Interviewer: The target is a nucleotidyltransferase substrate binding protein from Pseudomonadota: MSELSFEALELSIAALEQGLIEHEQYPQLLTVRDGVIQRFEIAMDVSRQLMIRVLKEVFSLDAASAQKDTIREAAKFGLIADAEAWMGHLAARNRTSHTYDSEIAEQVFSHIPSFLPDARDLLQRLRTHAA

The starting nanobody, numbered sequentially along its chain, is: EVQLVESGGRLVRTGGSLRLSCAASGRTDGEAVMGWFRQAPGKEREVVAAISWPDGNKWHADFVKGRFTISRDNAKNTVYLQMNSLKPEDTAVYYCAALSNNRDDDEVDLYWGQGTQVTVSS

Predicted complex (target, then binder):
């Protein structure tokens, strides 16, 4: 099994969840908000990397297809339940390069709570398919 | 490349305390999250605690909450796990882990230490 393992997703989810809890206590602190956005970037990147790896290694999808159409292929092979929702998570992740703009940062931040349950679902499915 | 070295695992009695250390070396400028996992015999590896950069935010699993505390010494690039009120169920190999963004290829990598054994006797 590769070193980028399901534990990476587990760790990133834990960090993201705690960041959201801290933000509830300190909603005015931009460093807390920005930390949550950073943890979302990492968790989404880990999620995509794991989807690609499992598509290639468990389902024998060629590397180009796994990388080009990761989310659609992940849904097709049962790694995620809702491709449209995950396309939204990817869009939010791509906007993180523009979060120097406070309005964009707030849009990205407001999306993140919807990602968390989908990331947990992915973790469960990855463990089931790899087991 | 990040290298992680755990230390501090040993045999302790129920109710005792133990402090684990994880020294990180090598390239560390992309690490956003570090944490501790444990694996008991015949069980899956499970996350115990995590600490995030740069804000130092800490997370602890429910089964250790109030007993274990993760912390960091930035000057030493070392993460700790303080374990109090130890139970036989805490017997496991404890692993330090780090999520690091590899600057060369823009990929997130997970690095592991070799593990340190904690044994809690009744």

Designer: The structures and the effects of the mutations are all computed predictions, not measurements.

Interviewer: Would the V33I/D106G mutant bind the target more weakly than the starting design, or more strongly?

Designer: Far more strongly, by prediction, so it becomes the current lead. In CDR1, Val33 rests against the target's Leu11 and Ala15. Isoleucine, one carbon larger, keeps both and also reaches Ser12, Arg39 and Ile42, which suggests a better fill between the target's helices. In CDR3, Asp106 has no steady partner, while glycine grazes target Asp45 and Gln49. Removing an acid near Asp45 may help too, so neither mutation gets sole credit.

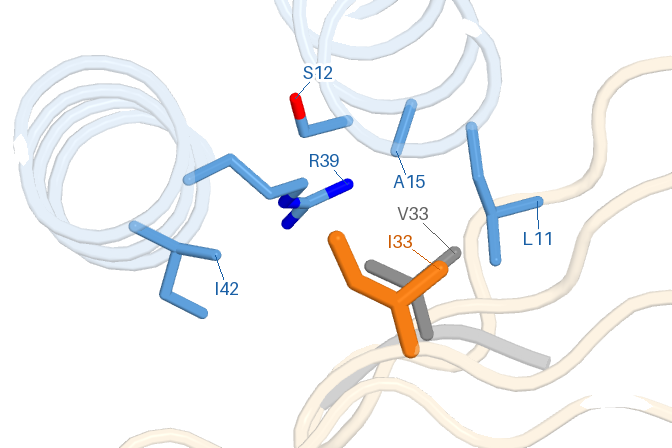
V33I beside target Leu11, Ser12, Ala15, Arg39 and Ile42, with the old side chain gray, the new one orange and target residues blue. Dashes in these pictures mark polar contacts in a single prediction; the text follows the consensus of the predictions, so the two can differ.

Interviewer: How would you characterise the impact of N57S on the bound state?

Designer: The modelled bound state is stabilised, and the mutation is kept. Asn57 in CDR2 touches target Gln18 and hydrogen-bonds to Glu22, Arg39 and the backbone of Gly19. Serine retains only the bond to Glu22. Those losses don't explain a gain, though a smaller polar side chain may fit with less strain.

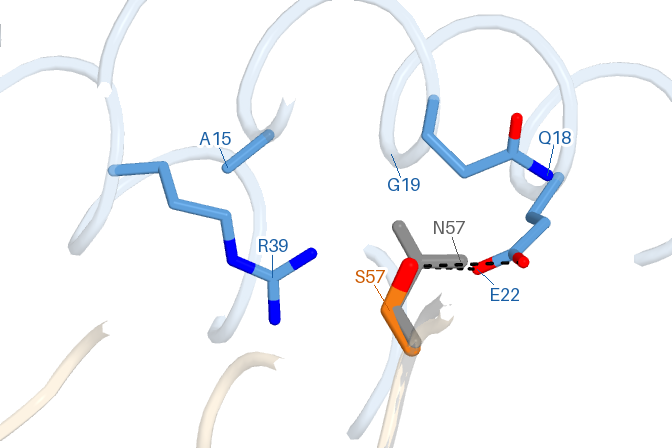
N57S with target Gln18, Gly19, Glu22 and Arg39.

Interviewer: Suppose V108N were present. Would this nanobody become a poorer binder?

Designer: Yes, a poorer one is predicted. Val108 in CDR3 lies against target Asp45 and Val46, and asparagine keeps only Val46. The salt bridge from binder Arg103 to target Glu41 also disappears. A polar amide probably pays to shed its water beside a hydrophobic partner, so valine stays.

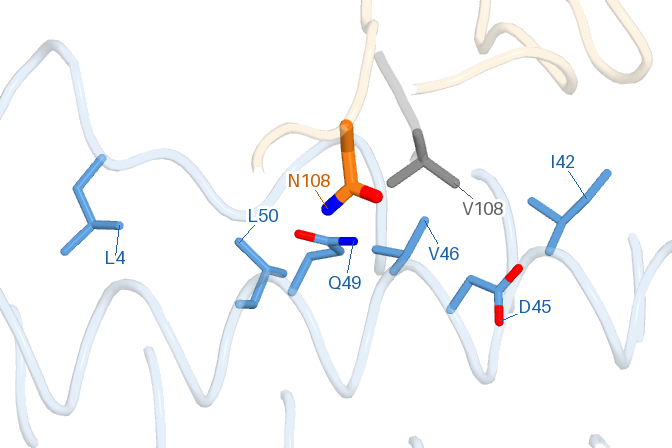
V108N with target Leu4, Asp45, Val46 and Gln49.

Interviewer: Would the L110Y mutant bind more weakly than the current lead, or more strongly?

Designer: More weakly, the prediction says. Leu110 in CDR3 sits against target Glu7 and Ala8, whereas tyrosine meets only Ala8. The binder's framework Trp112 also leaves Glu7, although its Arg45 gains a salt bridge there. The ring may be too bulky for the surrounding packing.

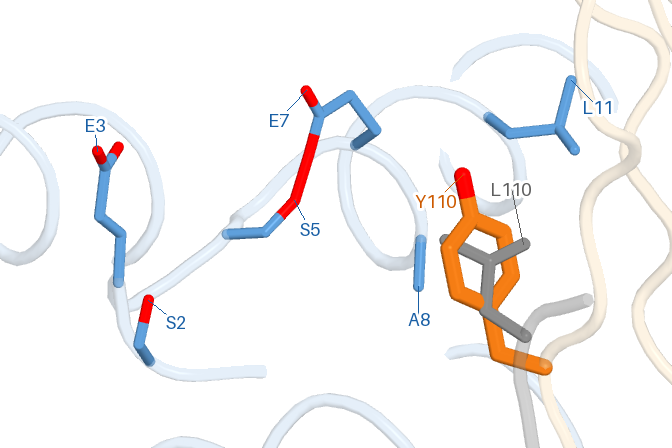
L110Y near target Glu7, Ala8 and Leu11.

Interviewer: What does I33D do to the bound state?

Designer: It is predicted to destabilise it severely. Binder Ile33 nestles among target Leu11, Ser12, Ala15, Arg39 and Ile42. With aspartate, no reliable binding arrangement emerges, so there are no new contacts to read. Burying a charge in this largely hydrophobic patch is probably too costly, even with Arg39 nearby.

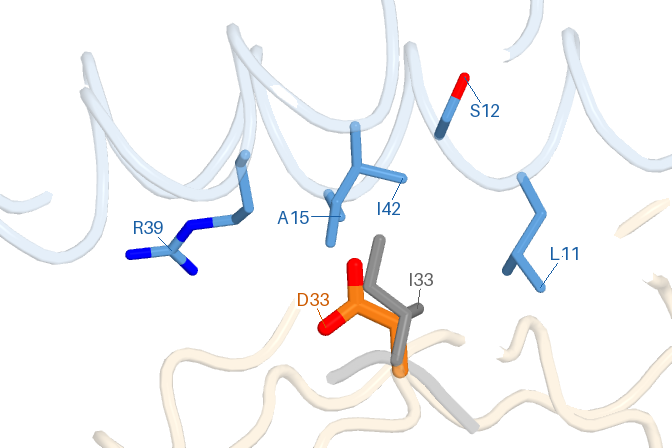
I33D among target Leu11, Ser12, Ala15, Arg39 and Ile42.

Interviewer: Suppose S57F/W59L were present. Would that make a poorer binder?

Designer: Yes, a much poorer one, as modelled. Both positions are in CDR2. Phe57 trades serine's hydrogen bond to target Glu22 for broad contact with Gly19, Glu22, Val32, Gly35, Val36 and Arg39. Leu59 keeps tryptophan's contact with target Ala14 but loses Gln18. Crowding at 57, reduced coverage at 59, or both could be responsible. Touching more residues does not ensure a better fit.

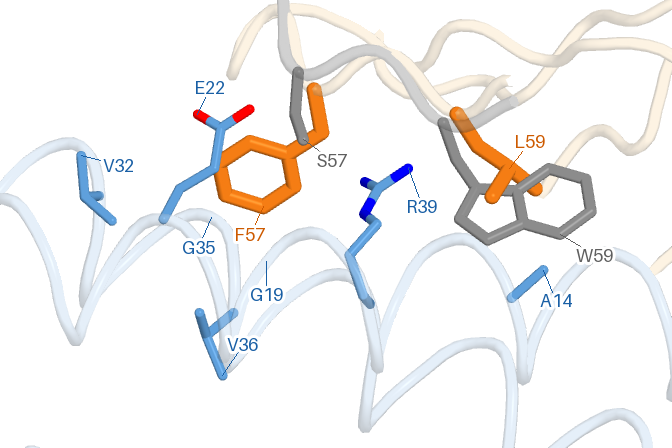
S57F/W59L with target Ala14, Gly19, Glu22, Val32, Gly35, Val36 and Arg39.

Interviewer: Would L110V weaken binding or strengthen it?

Designer: Probably neither; predicted binding is roughly equal, and leucine stays. Valine in this CDR3 position keeps target Ala8 and exchanges Glu7 for Leu4. Since valine and tyrosine both give up Glu7, that loss alone is unlikely to explain tyrosine's result. The position seems to prefer a modest aliphatic side chain.

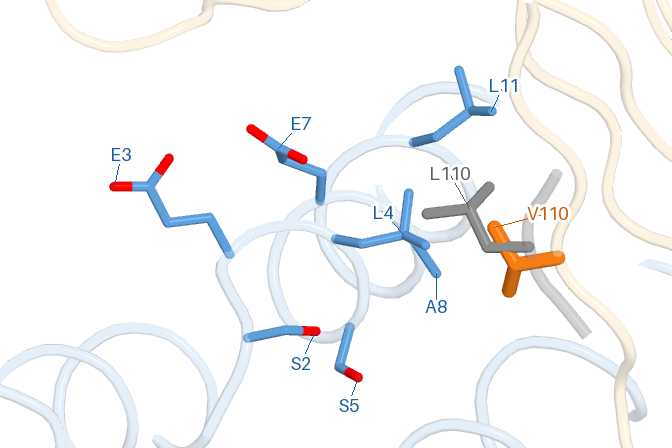
L110V near target Leu4, Glu7 and Ala8.

Interviewer: How would you characterise the impact of Y111F?

Designer: The computed bound state is essentially unaltered, so the current lead stands. Tyr111 in CDR3 only brushes target Ser2, and phenylalanine settles against it more fully. The hydroxyl appears to matter little at this edge of the interface.

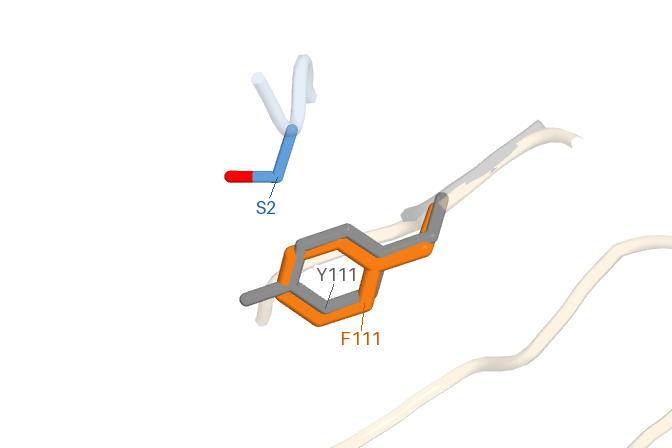
Y111F beside target Ser2.

Interviewer: With D55Q/L99R, would the nanobody become a poorer binder?

Designer: Yes, far poorer by prediction, with no trustworthy placement on the target. In the current lead, Asp55 in CDR2 forms a salt bridge with target Arg39, and Leu99 in CDR3 lies against target Ser12, Ile42 and Val46. Glutamine removes the bridging charge, while arginine brings a long, charged side chain to a mostly nonpolar site. Either could do the damage.

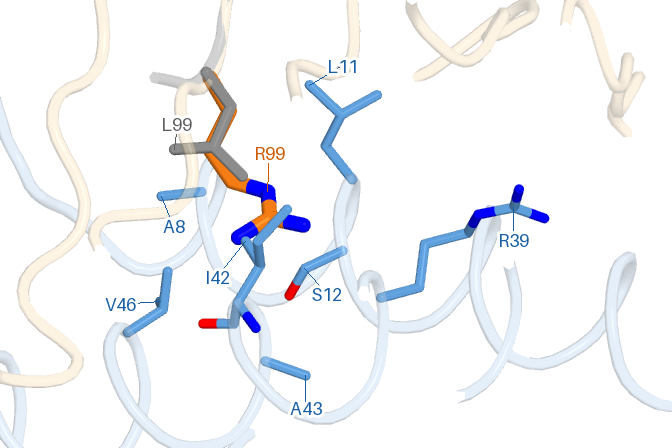
L99R, overlaid on the current lead's pose, with target Ser12, Arg39, Ile42 and Val46.

Interviewer: Would the D55S/E107L mutant bind more weakly or more strongly?

Designer: Weaker binding is expected. Serine at binder position 55 removes an acid close to target Glu22, but reduces the salt bridge with Arg39 to a hydrogen bond. Binder Ile33 loses Arg39 as well. Position 107 in CDR3 only skims target Gln49 with either side chain. That makes the lost salt bridge the likelier cause, although this mutant doesn't isolate it.

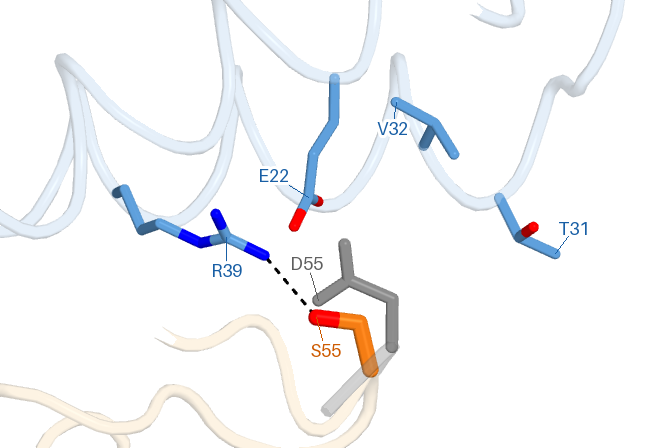
D55S with target Glu22, Thr31, Val32 and Arg39.

Interviewer: How does N101S affect the bound state?

Designer: Its predicted stability is about the same, and asparagine stays. Both side chains rest on target Ile42 from CDR3, which suggests that this contact has no particular need for the amide.

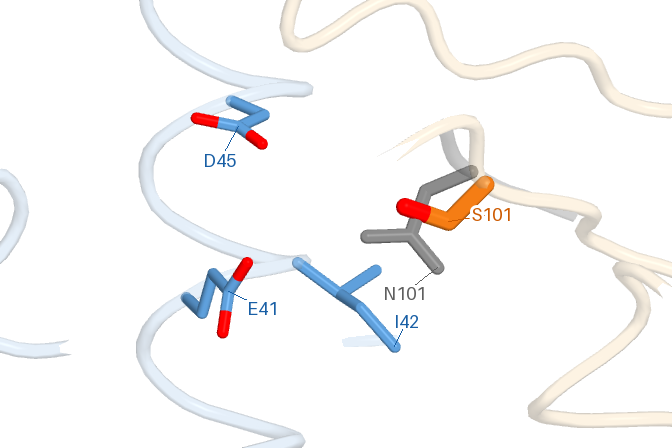
N101S near target Glu41, Ile42 and Asp45.

Interviewer: Suppose I33Y/W59Y were present. Would binding suffer?

Designer: Yes, greatly, in the prediction. Binder Tyr33 keeps target Leu11, Ala15, Arg39 and Ile42 but loses Ser12, while Tyr59 meets target Ala14 and Gln18 just as tryptophan does. Nearby, binder Ser52 parts from Arg39 and binder Leu99 from Ile42. A large ring at 33 may push its neighbours off the target, though the smaller ring at 59 could also contribute.

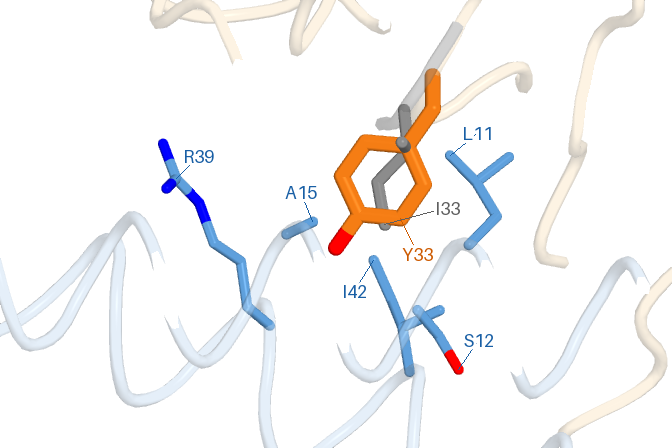
I33Y among target Leu11, Ser12, Ala15, Arg39 and Ile42.

Interviewer: Would the S52F mutant bind more weakly than the current lead, or more strongly?

Designer: More strongly, as computed, and it becomes the current lead. Ser52 in CDR2 touches only target Arg39, whereas phenylalanine extends across Gly35, Gln38 and Arg39. Glycine leaves an open stretch of helix surface, which a flat ring plausibly covers well. Binder Ser57 also gains a hydrogen bond to Arg39, while binder Ile33 gives up its contact with that arginine.

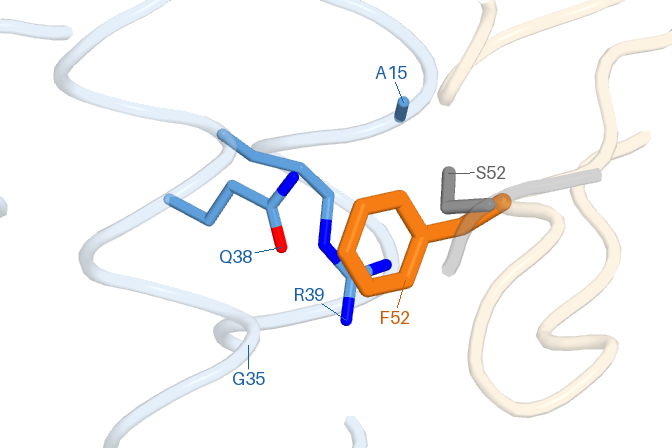
S52F with target Ala15, Gly35, Gln38 and Arg39.

Interviewer: How would you characterise the impact of F52H/W59I on the bound state?

Designer: The modelled bound state is destabilised. Binder His52 keeps the ring's contacts with target Gly35, Gln38 and Arg39, and adds a hydrogen bond to Arg39. Ile59 retains target Ala14 and Gln18 and adds Ala15. However, binder Ile33 and Leu99 both lose target Ser12. The contacts give no clear explanation; histidine's polarity or the loss of tryptophan's broad face may outweigh the additions.

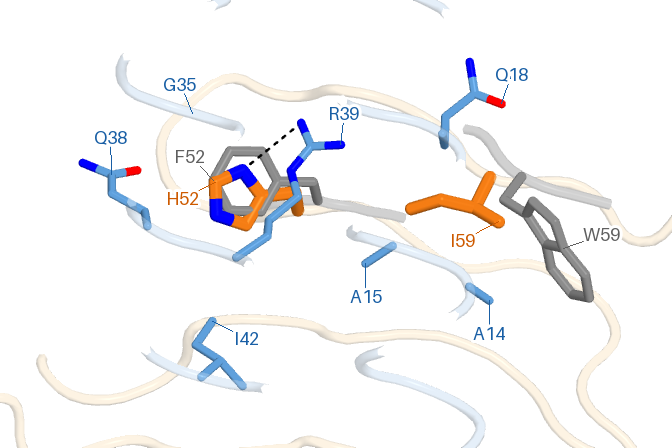
F52H/W59I with target Ala14, Ala15, Gln18, Gly35, Gln38 and Arg39.

Interviewer: Suppose N101S were present alongside Phe52. Would this be a poorer binder?

Designer: No, it is predicted to be about as good as before. Serine again keeps asparagine's contact with target Ile42. Binder Phe52 slips off target Gly35 and binder Leu99 off target Ser12, at no evident cost. The current lead keeps Asn101.

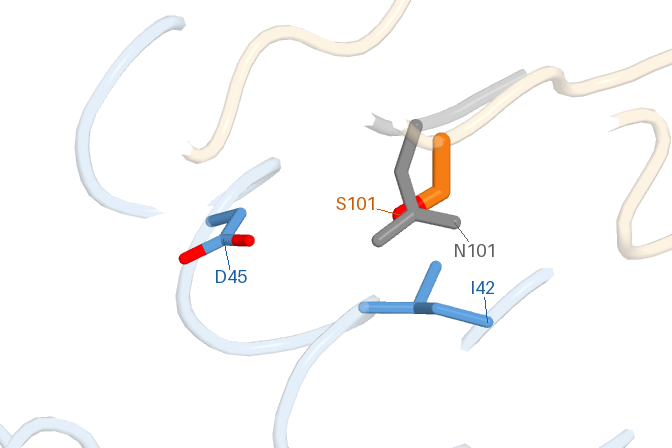
N101S beside target Ile42 and Asp45.

Interviewer: Would the P54Y/S57Y mutant bind more weakly or more strongly?

Designer: Far more weakly, according to the prediction. In CDR2, Pro54 hardly reaches target Gln38, whereas tyrosine lies against Asp34, Gly35 and Gln38. Tyr57 contacts target Ala15, Gln18 and Arg39, but forfeits serine's hydrogen bonds to Glu22 and Arg39. The nanobody shifts, and its Ile33 leaves target Leu11, Ser12 and Ala15. Added bulk at either position may be levering it off the central patch.

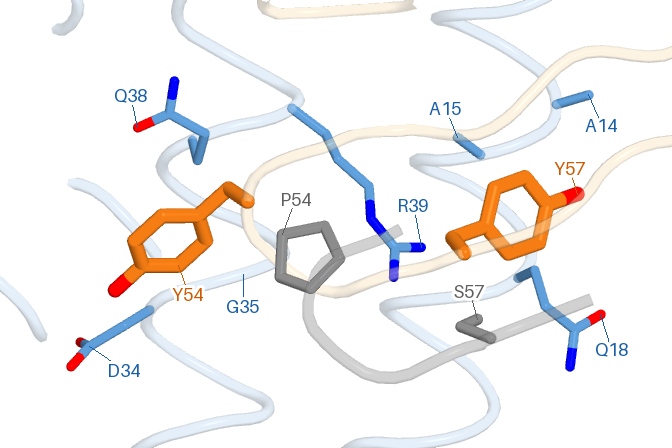
P54Y/S57Y with target Ala15, Gln18, Asp34, Gly35, Gln38 and Arg39.

Interviewer: Which design comes out best overall?

Designer: The one carrying V33I/S52F/N57S/D106G. Its interface is confidently modelled, and it is predicted to bind far better than the start. Its sequence is: EVQLVESGGRLVRTGGSLRLSCAASGRTDGEAIMGWFRQAPGKEREVVAAIFWPDGSKWHADFVKGRFTISRDNAKNTVYLQMNSLKPEDTAVYYCAALSNNRDDGEVDLYWGQGTQVTVSS

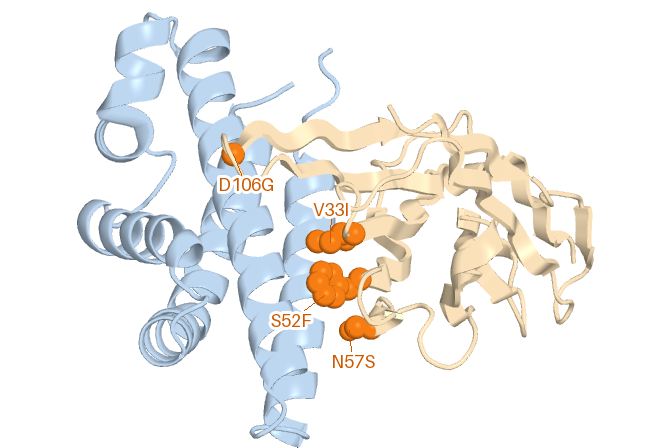
The whole final complex, with the target pale blue, the binder pale orange and the side chains that differ from the start as orange spheres.

Interviewer: What does this target want from a binder?

Designer: The predictions favor a closely fitted hydrophobic centre. Binder Ile33 and Leu99 together cover target Leu11, Ser12, Ala15, Ile42 and Val46. Beside them, the nanobody does well with valine at 108 and leucine or valine at 110, while its framework Phe37 and Trp112 rest on target Glu7.

In CDR2, they favor phenylalanine at 52, over target Gly35, Gln38 and Arg39, and a small hydrogen-bonding serine at 57, facing target Glu22 and Arg39. The binder's salt-bridging Asp55, broad Trp59 and small Gly106 also look worth keeping, though that evidence comes only from paired mutations. Binder positions 101 and 111 tolerate conservative changes.

They disfavor an acid at binder position 33, a polar amide at 108 and a bulky ring at 110. Paired mutants also caution against arginine at 99 and aromatic rings at 33, 54 or 57. Extra bulk seems to pay only where the target has room for it and the central packing stays in place.